The target is a UxaA family hydrolase from Variovorax, and the chain shown may be a single domain of it. The site spans strands and loops, mixing aliphatic and aromatic side chains with several basic ones.

Target sequence: MKRSIRLAAEDNVAIAFEEIVPDDWVECASIALRASSLVPFGHKIALVDIPKGQPVFRYGVPIGFTLSDVPSGAHVHSHNLCTYFLDHQ

Starting minibinder, 64 residues: GDEELSEKIRKELKGFSRKELVEIIKKLKVEVPSSFSKNELIMVIASALASLIIKELFGGFPSQ

This is the structural model for those sequences.
């Protein structure tokens, strides 16, 4: 199984601790889930279904909100997450 | 965005010793396997610190 770590109990994403490819089984503590997309090392993977517009929690902090429905096991990144930290343009 | 923030933090953490990184992990109260490499420690710390920075910038000043 591929490894991931949830930084806080309230998080709905985990951090991938190896490259995850579609159909990999991913372990997060006592949870096992199936990846639906490629998740690079250090990126976020959804632990549960996250409906559009809902907050994404990492380390107990709402870091942003989803731009679309995100199924469990999907890569959570700039294509489906708008983070509250915005760089200048 | 979040990826750029995390990357900047990881770059700054590369200058810390393993002992310093372990001390930071303890302050963050994150459970990690004792077998984690320096790079794995850096990734945990950067992810947590990026969240804390977002919280400070977005959460406002009224909360303690």
């Amino acid at each position: 199984m591929k490894r991931s770590i949830r930084l806080a109990a309230e998080d709905n994403v985990a951090i991938a601790f190896e490259e995850i490819v579609p159909d990999d089984w991913v372990e997060c503590a006592s949870i096992a889930l199936r990846a639906s997309s490629l998740v690079p090392f250090g990126h976020k993977i959804a632990l549960v279904d996250i409906p559009k517009g809902q907050p994404v929690f990492r380390y107990g902090v709402p870091i942003g909100f989803t731009l679309s429905d995100v199924p469990s096991g999907a890569h959570v990144h700039s294509h489906n997450l708008c983070t509250y930290f915005l760089d200048h343009q | 965005g979040d990826e750029e923030l995390s990357e900047k933090i990881r770059k700054e953490l590369k200058g810390f010793s393993r002992k310093e990184l372990v001390e930071i992990i303890k302050k963050l109260k994150v459970e990690v396997p004792s077998s984690f490499s320096k790079n794995e420690l850096i990734m945990v710390i950067a992810s947590a610190l990026a969240s804390l920075i977002i919280k400070e910038l977005f959460g406002g000043f009224p909360s303690q």

All structures here, and all verdicts on whether a change helps, harms or maintains binding, come from computation rather than measurement.

At the start, the binder's third helix runs across target Phe17, Ile15, Arg58, Tyr59 and Val61. Its first helix reaches target Lys44, Arg58 and Phe85, while its second helix and the following loop meet target Tyr59. Each round changes the parent, the best binder so far.

Round 1 makes p.Ser51Glu, which comes out far behind in the prediction. In the parent, this third-helix serine hydrogen-bonds to both the backbone and side chain of target Arg58 and rests against target Tyr59 and Val61. The variant cannot be placed reliably. Glutamate is probably too long for the space, however attractive the nearby arginine looks.

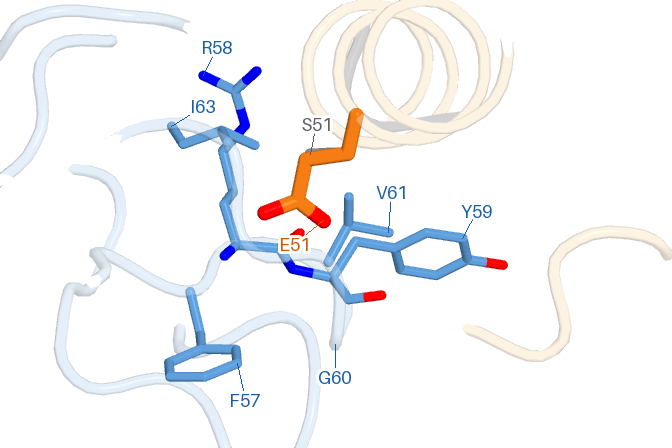
The p.Ser51Glu variant is overlaid on the parent's pose near target Arg58, Tyr59 and Val61, with the old side chain gray, the new one orange and target residues blue. The close-ups each come from a single predicted structure, whose polar contacts are dashed; the text follows the consensus of the predictions, so the two can differ.

Round 2, p.Ala48Gln, is far inferior by the score. Binder Ala48, in the third helix, sets its methyl group against target Tyr59. No dependable pose emerges with glutamine, suggesting that a longer side chain does not fit beside the ring.

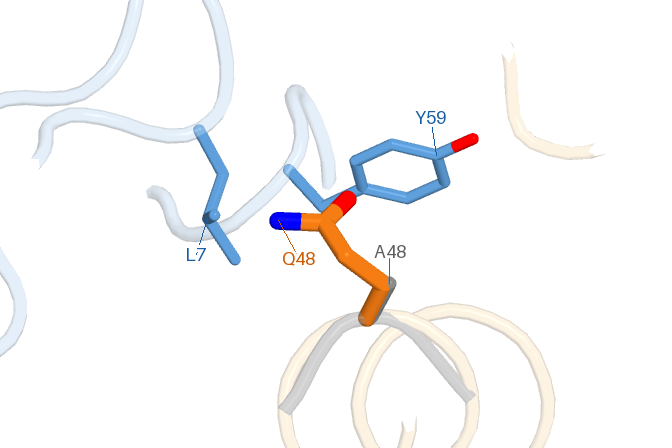
The p.Ala48Gln variant is laid onto the parent's pose beside target Leu7 and Tyr59.

Round 3 combines p.Ser6Lys, p.Met43Phe and p.Ser51Asp and falls far behind in the prediction. In the parent, Ser6 only grazes target Arg58, whereas Met43 lies against target Ile15, Phe17, Phe41 and Gly42. The variant's placement is uncertain. Disturbing the hydrogen bonds of binder Ser51 is a plausible cause, but the changes cannot be separated.

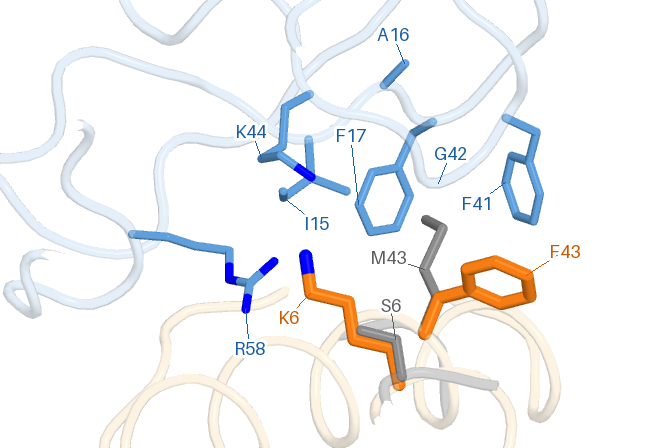
Overlaid on the parent's pose, p.Met43Phe and p.Ser6Lys appear with target Phe17, Phe41 and Arg58.

In round 4, p.Asp2Leu comes out about level, and the parent stays. Binder Asp2, in the first helix, forms salt bridges with target Lys44 and Arg58. Leucine gives these up but still touches target Thr83, and binder Ser47 gains packing against target Arg58. The bridges may contribute little, or packing may offset their loss.

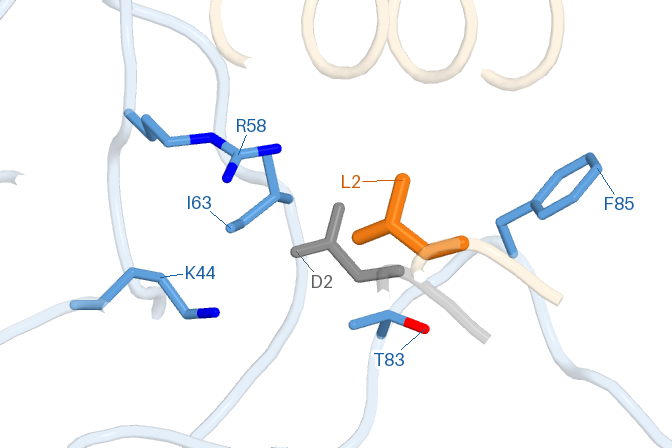
The change p.Asp2Leu is shown with target Lys44, Arg58 and Thr83.

Round 5 brings p.Gly1Ser, p.Glu4Thr and p.Pro62Phe, a set that is superior by the score and is carried forward. Binder Ser1 gains a backbone hydrogen bond to target Asp87, Thr4 brushes the same residue, and Phe62 has no consistent partner in this model. Removing a negative charge near the target's aspartate could help too, but credit belongs to the set.

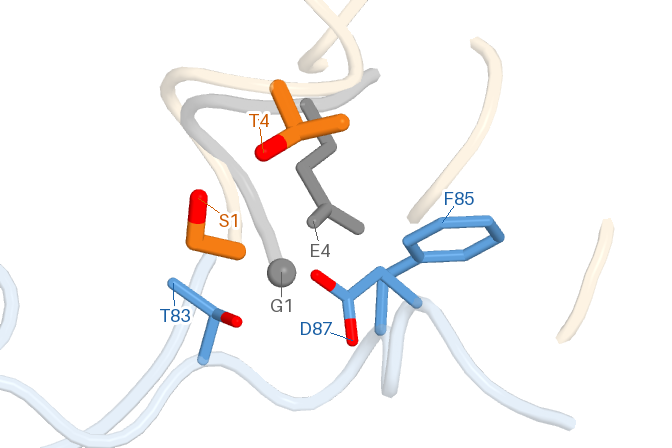
The changes p.Gly1Ser and p.Glu4Thr are drawn near target Thr83, Phe85 and Asp87.

With p.Ser51Ala, round 6 lands far behind the new parent in the prediction. Alanine touches target Arg58 and Val61 but lacks the hydroxyl that bonded to the arginine. Binder Ser47 also loses its backbone hydrogen bond to that residue. Small size alone thus seems insufficient at binder position 51.

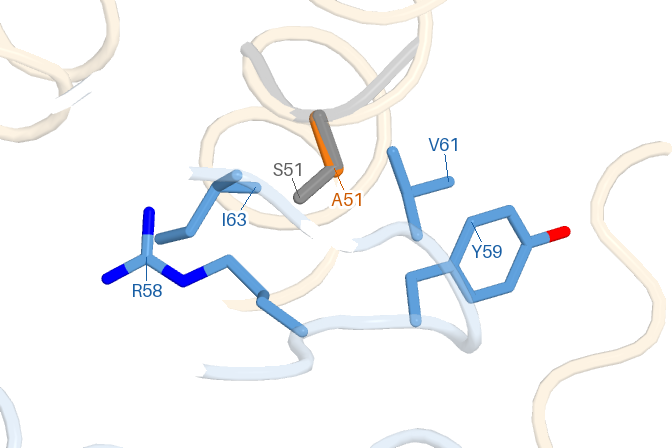
The change p.Ser51Ala appears among target Arg58, Tyr59 and Val61.

Round 7 introduces p.Ser47His, which comes out ahead in the prediction and joins the parent. This third-helix position keeps its contact with target Ile15 and its backbone hydrogen bond to target Arg58. Histidine adds packing and a hydrogen bond to that arginine, plus a hydrogen bond to the backbone of target Gly42. A ring that can both donate and accept hydrogen bonds appears well suited here, although binder Glu3 loses contact with target His43.

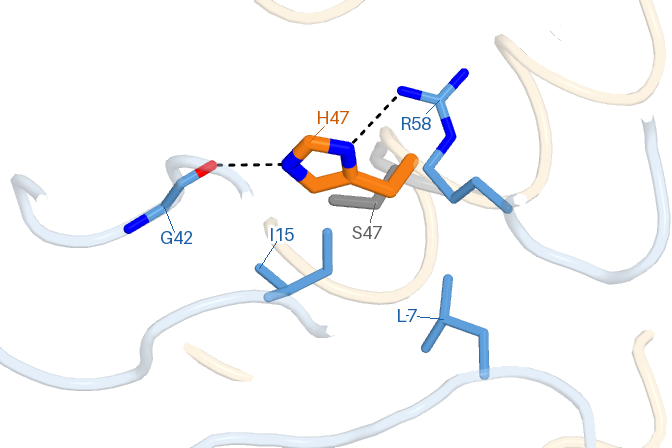
The change p.Ser47His is shown with target Ile15, Gly42 and Arg58.

Round 8 tries p.Ser51Leu and is far inferior by the score. The variant has no trustworthy pose to inspect. Leucine adds bulk and cannot reproduce the serine's hydrogen bonds to target Arg58, and either could account for the result.

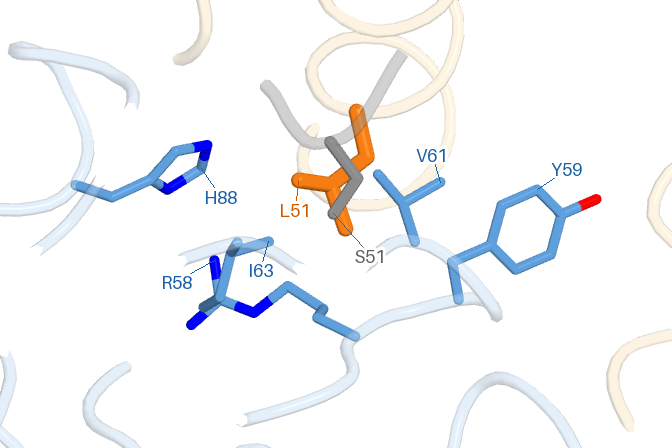
The change p.Ser51Leu is drawn with target Arg58, Tyr59 and Val61.

In round 9, p.Ala48Phe leaves the design far behind in the prediction. Phenylalanine still meets target Tyr59, but binder Leu28 loses its packing and backbone hydrogen bond to that tyrosine, and binder Val44 leaves target Phe17. New contacts with target Leu7 and Phe85 do not compensate. As with glutamine, crowding is the likely problem.

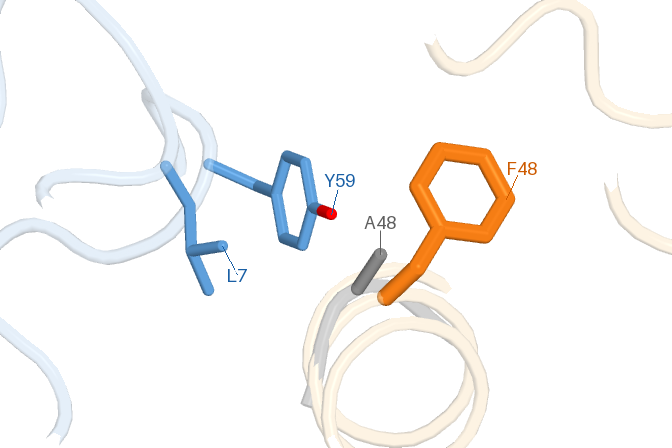
The change p.Ala48Phe appears beside target Leu7 and Tyr59.

Round 10, p.Thr4Lys, is roughly even by the score and is not kept. In the current parent, Thr4 touches and hydrogen-bonds to target Asp87. Lysine forms a salt bridge there instead, apparently trading one polar interaction for another of similar worth.

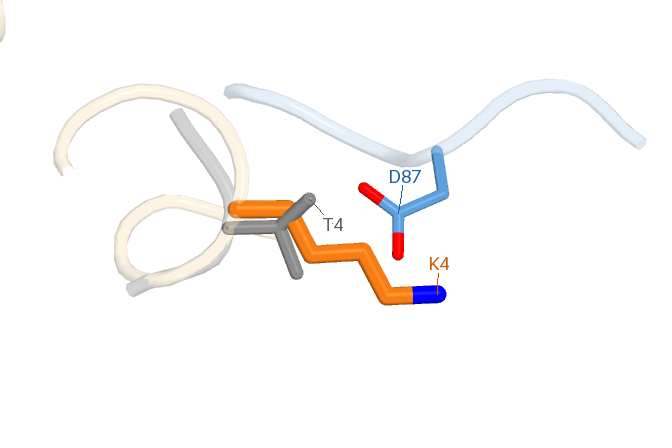
The change p.Thr4Lys is shown next to target Asp87.

Round 11 groups p.Glu3Lys, p.Leu28Gln and p.Val30Ala and comes out far behind in the prediction. Reversing the charge of binder Glu3 removes its salt bridge to target Lys44, and binder Asp2 loses its bridges too. Meanwhile, binder Gln28 only skims target Tyr59 and Ala30 no longer holds it. Two areas are disturbed together, so the blame cannot be apportioned.

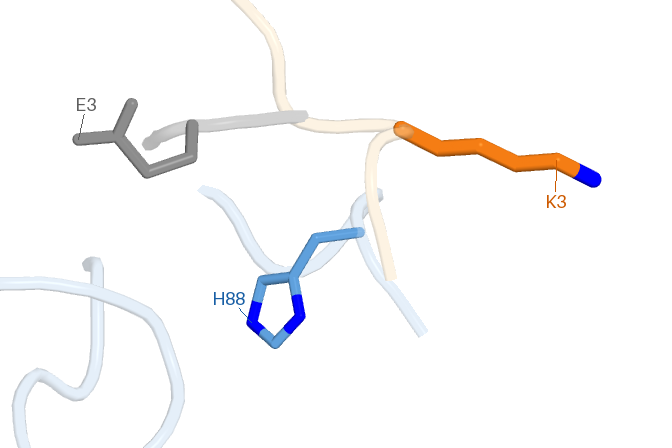
The change p.Glu3Lys appears near target His88, with the parent laid onto the variant's pose.

In round 12, p.Val30Trp proves far inferior by the score. From the binder's loop, tryptophan retains target Tyr59, reaches target Ile5 and Leu7, and hydrogen-bonds to the latter's backbone. Binder Leu28 loses its packing on the tyrosine, which may matter, but the contacts do not readily explain so large a drop.

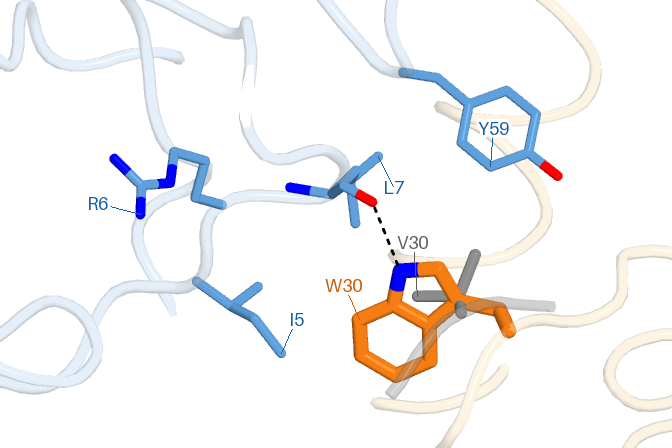
The change p.Val30Trp is drawn with target Ile5, Leu7 and Tyr59.

Round 13 applies p.Asp2Glu, p.His47Asp and p.Phe62Pro and ends far behind in the prediction. Binder Asp47 lacks the histidine's side-chain hydrogen bonds to target Gly42 and Arg58. The first helix loses its salt bridges, and Pro62 gives up the contact with target Tyr84 that Phe62 makes in this parent. Any of these losses could contribute.

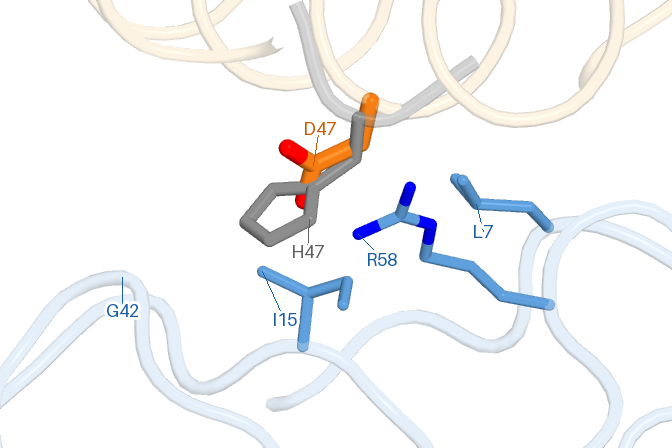
The change p.His47Asp is shown among target Ile15, Gly42 and Arg58.

Round 14, with p.Glu31Gln, p.Phe36Ile and p.Leu57Phe, is far inferior by the score. In the parent's loop, Glu31 hardly reaches target Ile5, while Phe36 covers target Ile5 and Phe17. Binder Leu57, in the third helix, rests on target Phe85. Reshaping either hydrophobic contact might spoil the fit, but without a reliable pose the cause remains open.

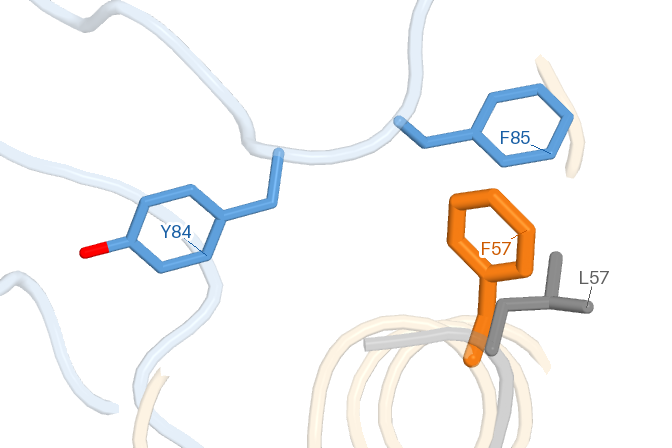
The change p.Leu57Phe is overlaid on the parent's pose near target Tyr84 and Phe85.

In round 15, p.His47Trp, p.Ala48Val and p.Ser51Leu together come out far behind in the prediction. All find hydrophobic partners, but the hydrogen bonds from binder positions 47 and 51 disappear. The binder shifts, and its Asp2 loses the bridges to target Lys44 and Arg58. Extra nonpolar bulk seems a poor substitute for this polar network.

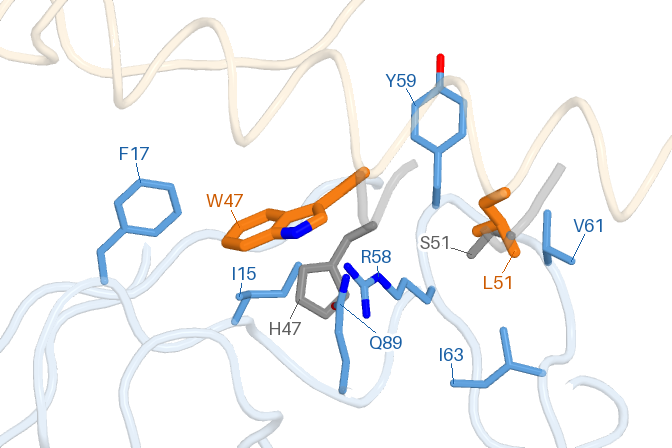
The changes p.His47Trp and p.Ser51Leu appear with target Ile15, Phe17, Arg58 and Val61.

Round 16 makes p.Lys8Arg, which about ties with the parent by the score and is left aside. Binder Lys8, in the first helix, has no lasting target contact, and arginine only brushes target Phe85, consistent with a peripheral position.

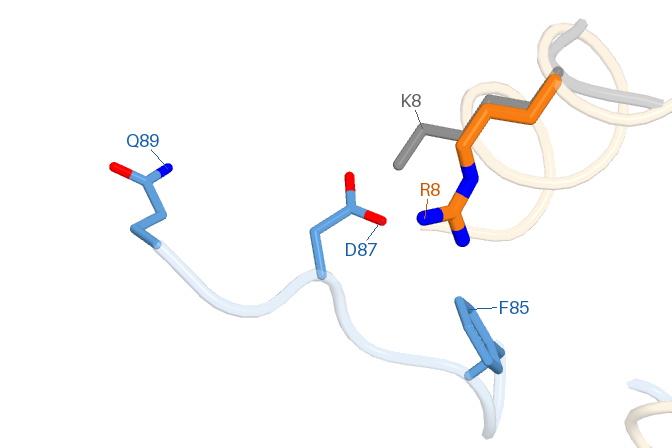
The change p.Lys8Arg is drawn near target Phe85, Asp87 and Gln89.

In round 17, p.Met43Ile is superior by the score and is kept. Isoleucine meets target Phe17, Phe41 and Gly42, just as methionine does. In the binder's first helix, Glu3 gains packing and a hydrogen bond at target Ser78, Leu5 moves from target Phe85 to Leu86, and Thr4 releases target Asp87. A less flexible, branched side chain may seat better, though the local contacts do not establish why.

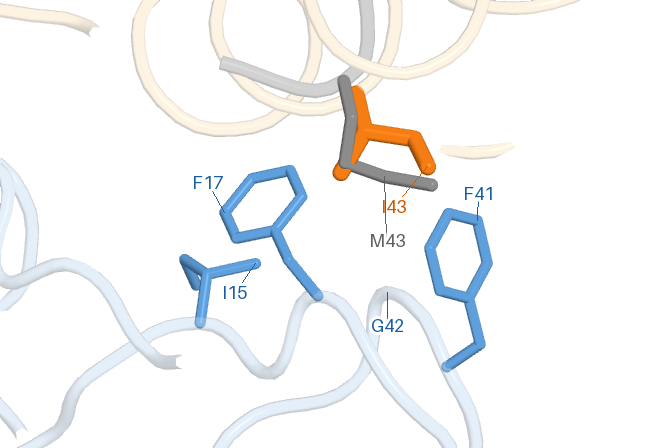
The change p.Met43Ile is shown against target Phe17, Phe41 and Gly42.

The best design overall carries p.Gly1Ser, p.Glu4Thr, p.Met43Ile, p.Ser47His and p.Pro62Phe. It comes out far ahead of the start in the prediction, with a confidently modelled interface.

Final sequence: SDETLSEKIRKELKGFSRKELVEIIKKLKVEVPSSFSKNELIIVIAHALASLIIKELFGGFFSQ

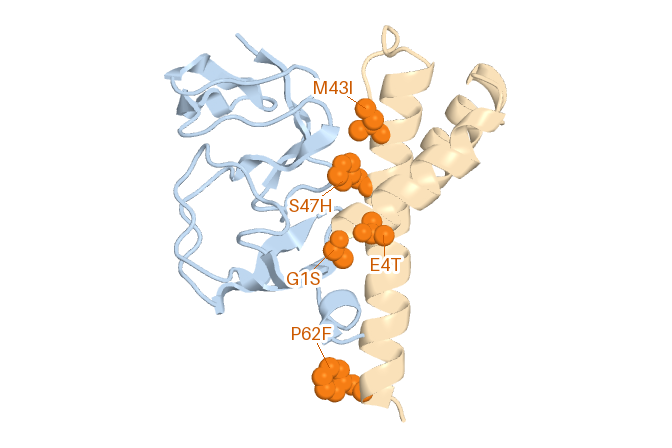
The whole final complex has the target in pale blue and the binder in pale orange, with side chains that differ from the start as orange spheres.

The predictions favor a binder whose third helix builds a close-fitting polar center around target Arg58. That means serine at binder position 51, small and able to hydrogen-bond, and histidine at 47, linking the arginine to target Gly42. Around target Tyr59, they favor alanine at binder position 48, with the moderate aliphatic side chains of Leu28 and Val30 alongside.

Hydrophobic packing flanks this center. Isoleucine is preferred over methionine at binder position 43, joining binder Phe36 and Val44 on target Phe17, while the helix's far end covers target Tyr84, Phe85 and Leu86. The binder's acidic Asp2, Glu3 and Glu40 complement basic target residues, though leucine is tolerated at position 2, and positions 4 and 8 also have some latitude.

The predictions argue against enlarging binder positions 30, 48 or 51, removing the hydroxyl at 51, or gaining new contacts at the cost of the existing hold on target Arg58 and Tyr59.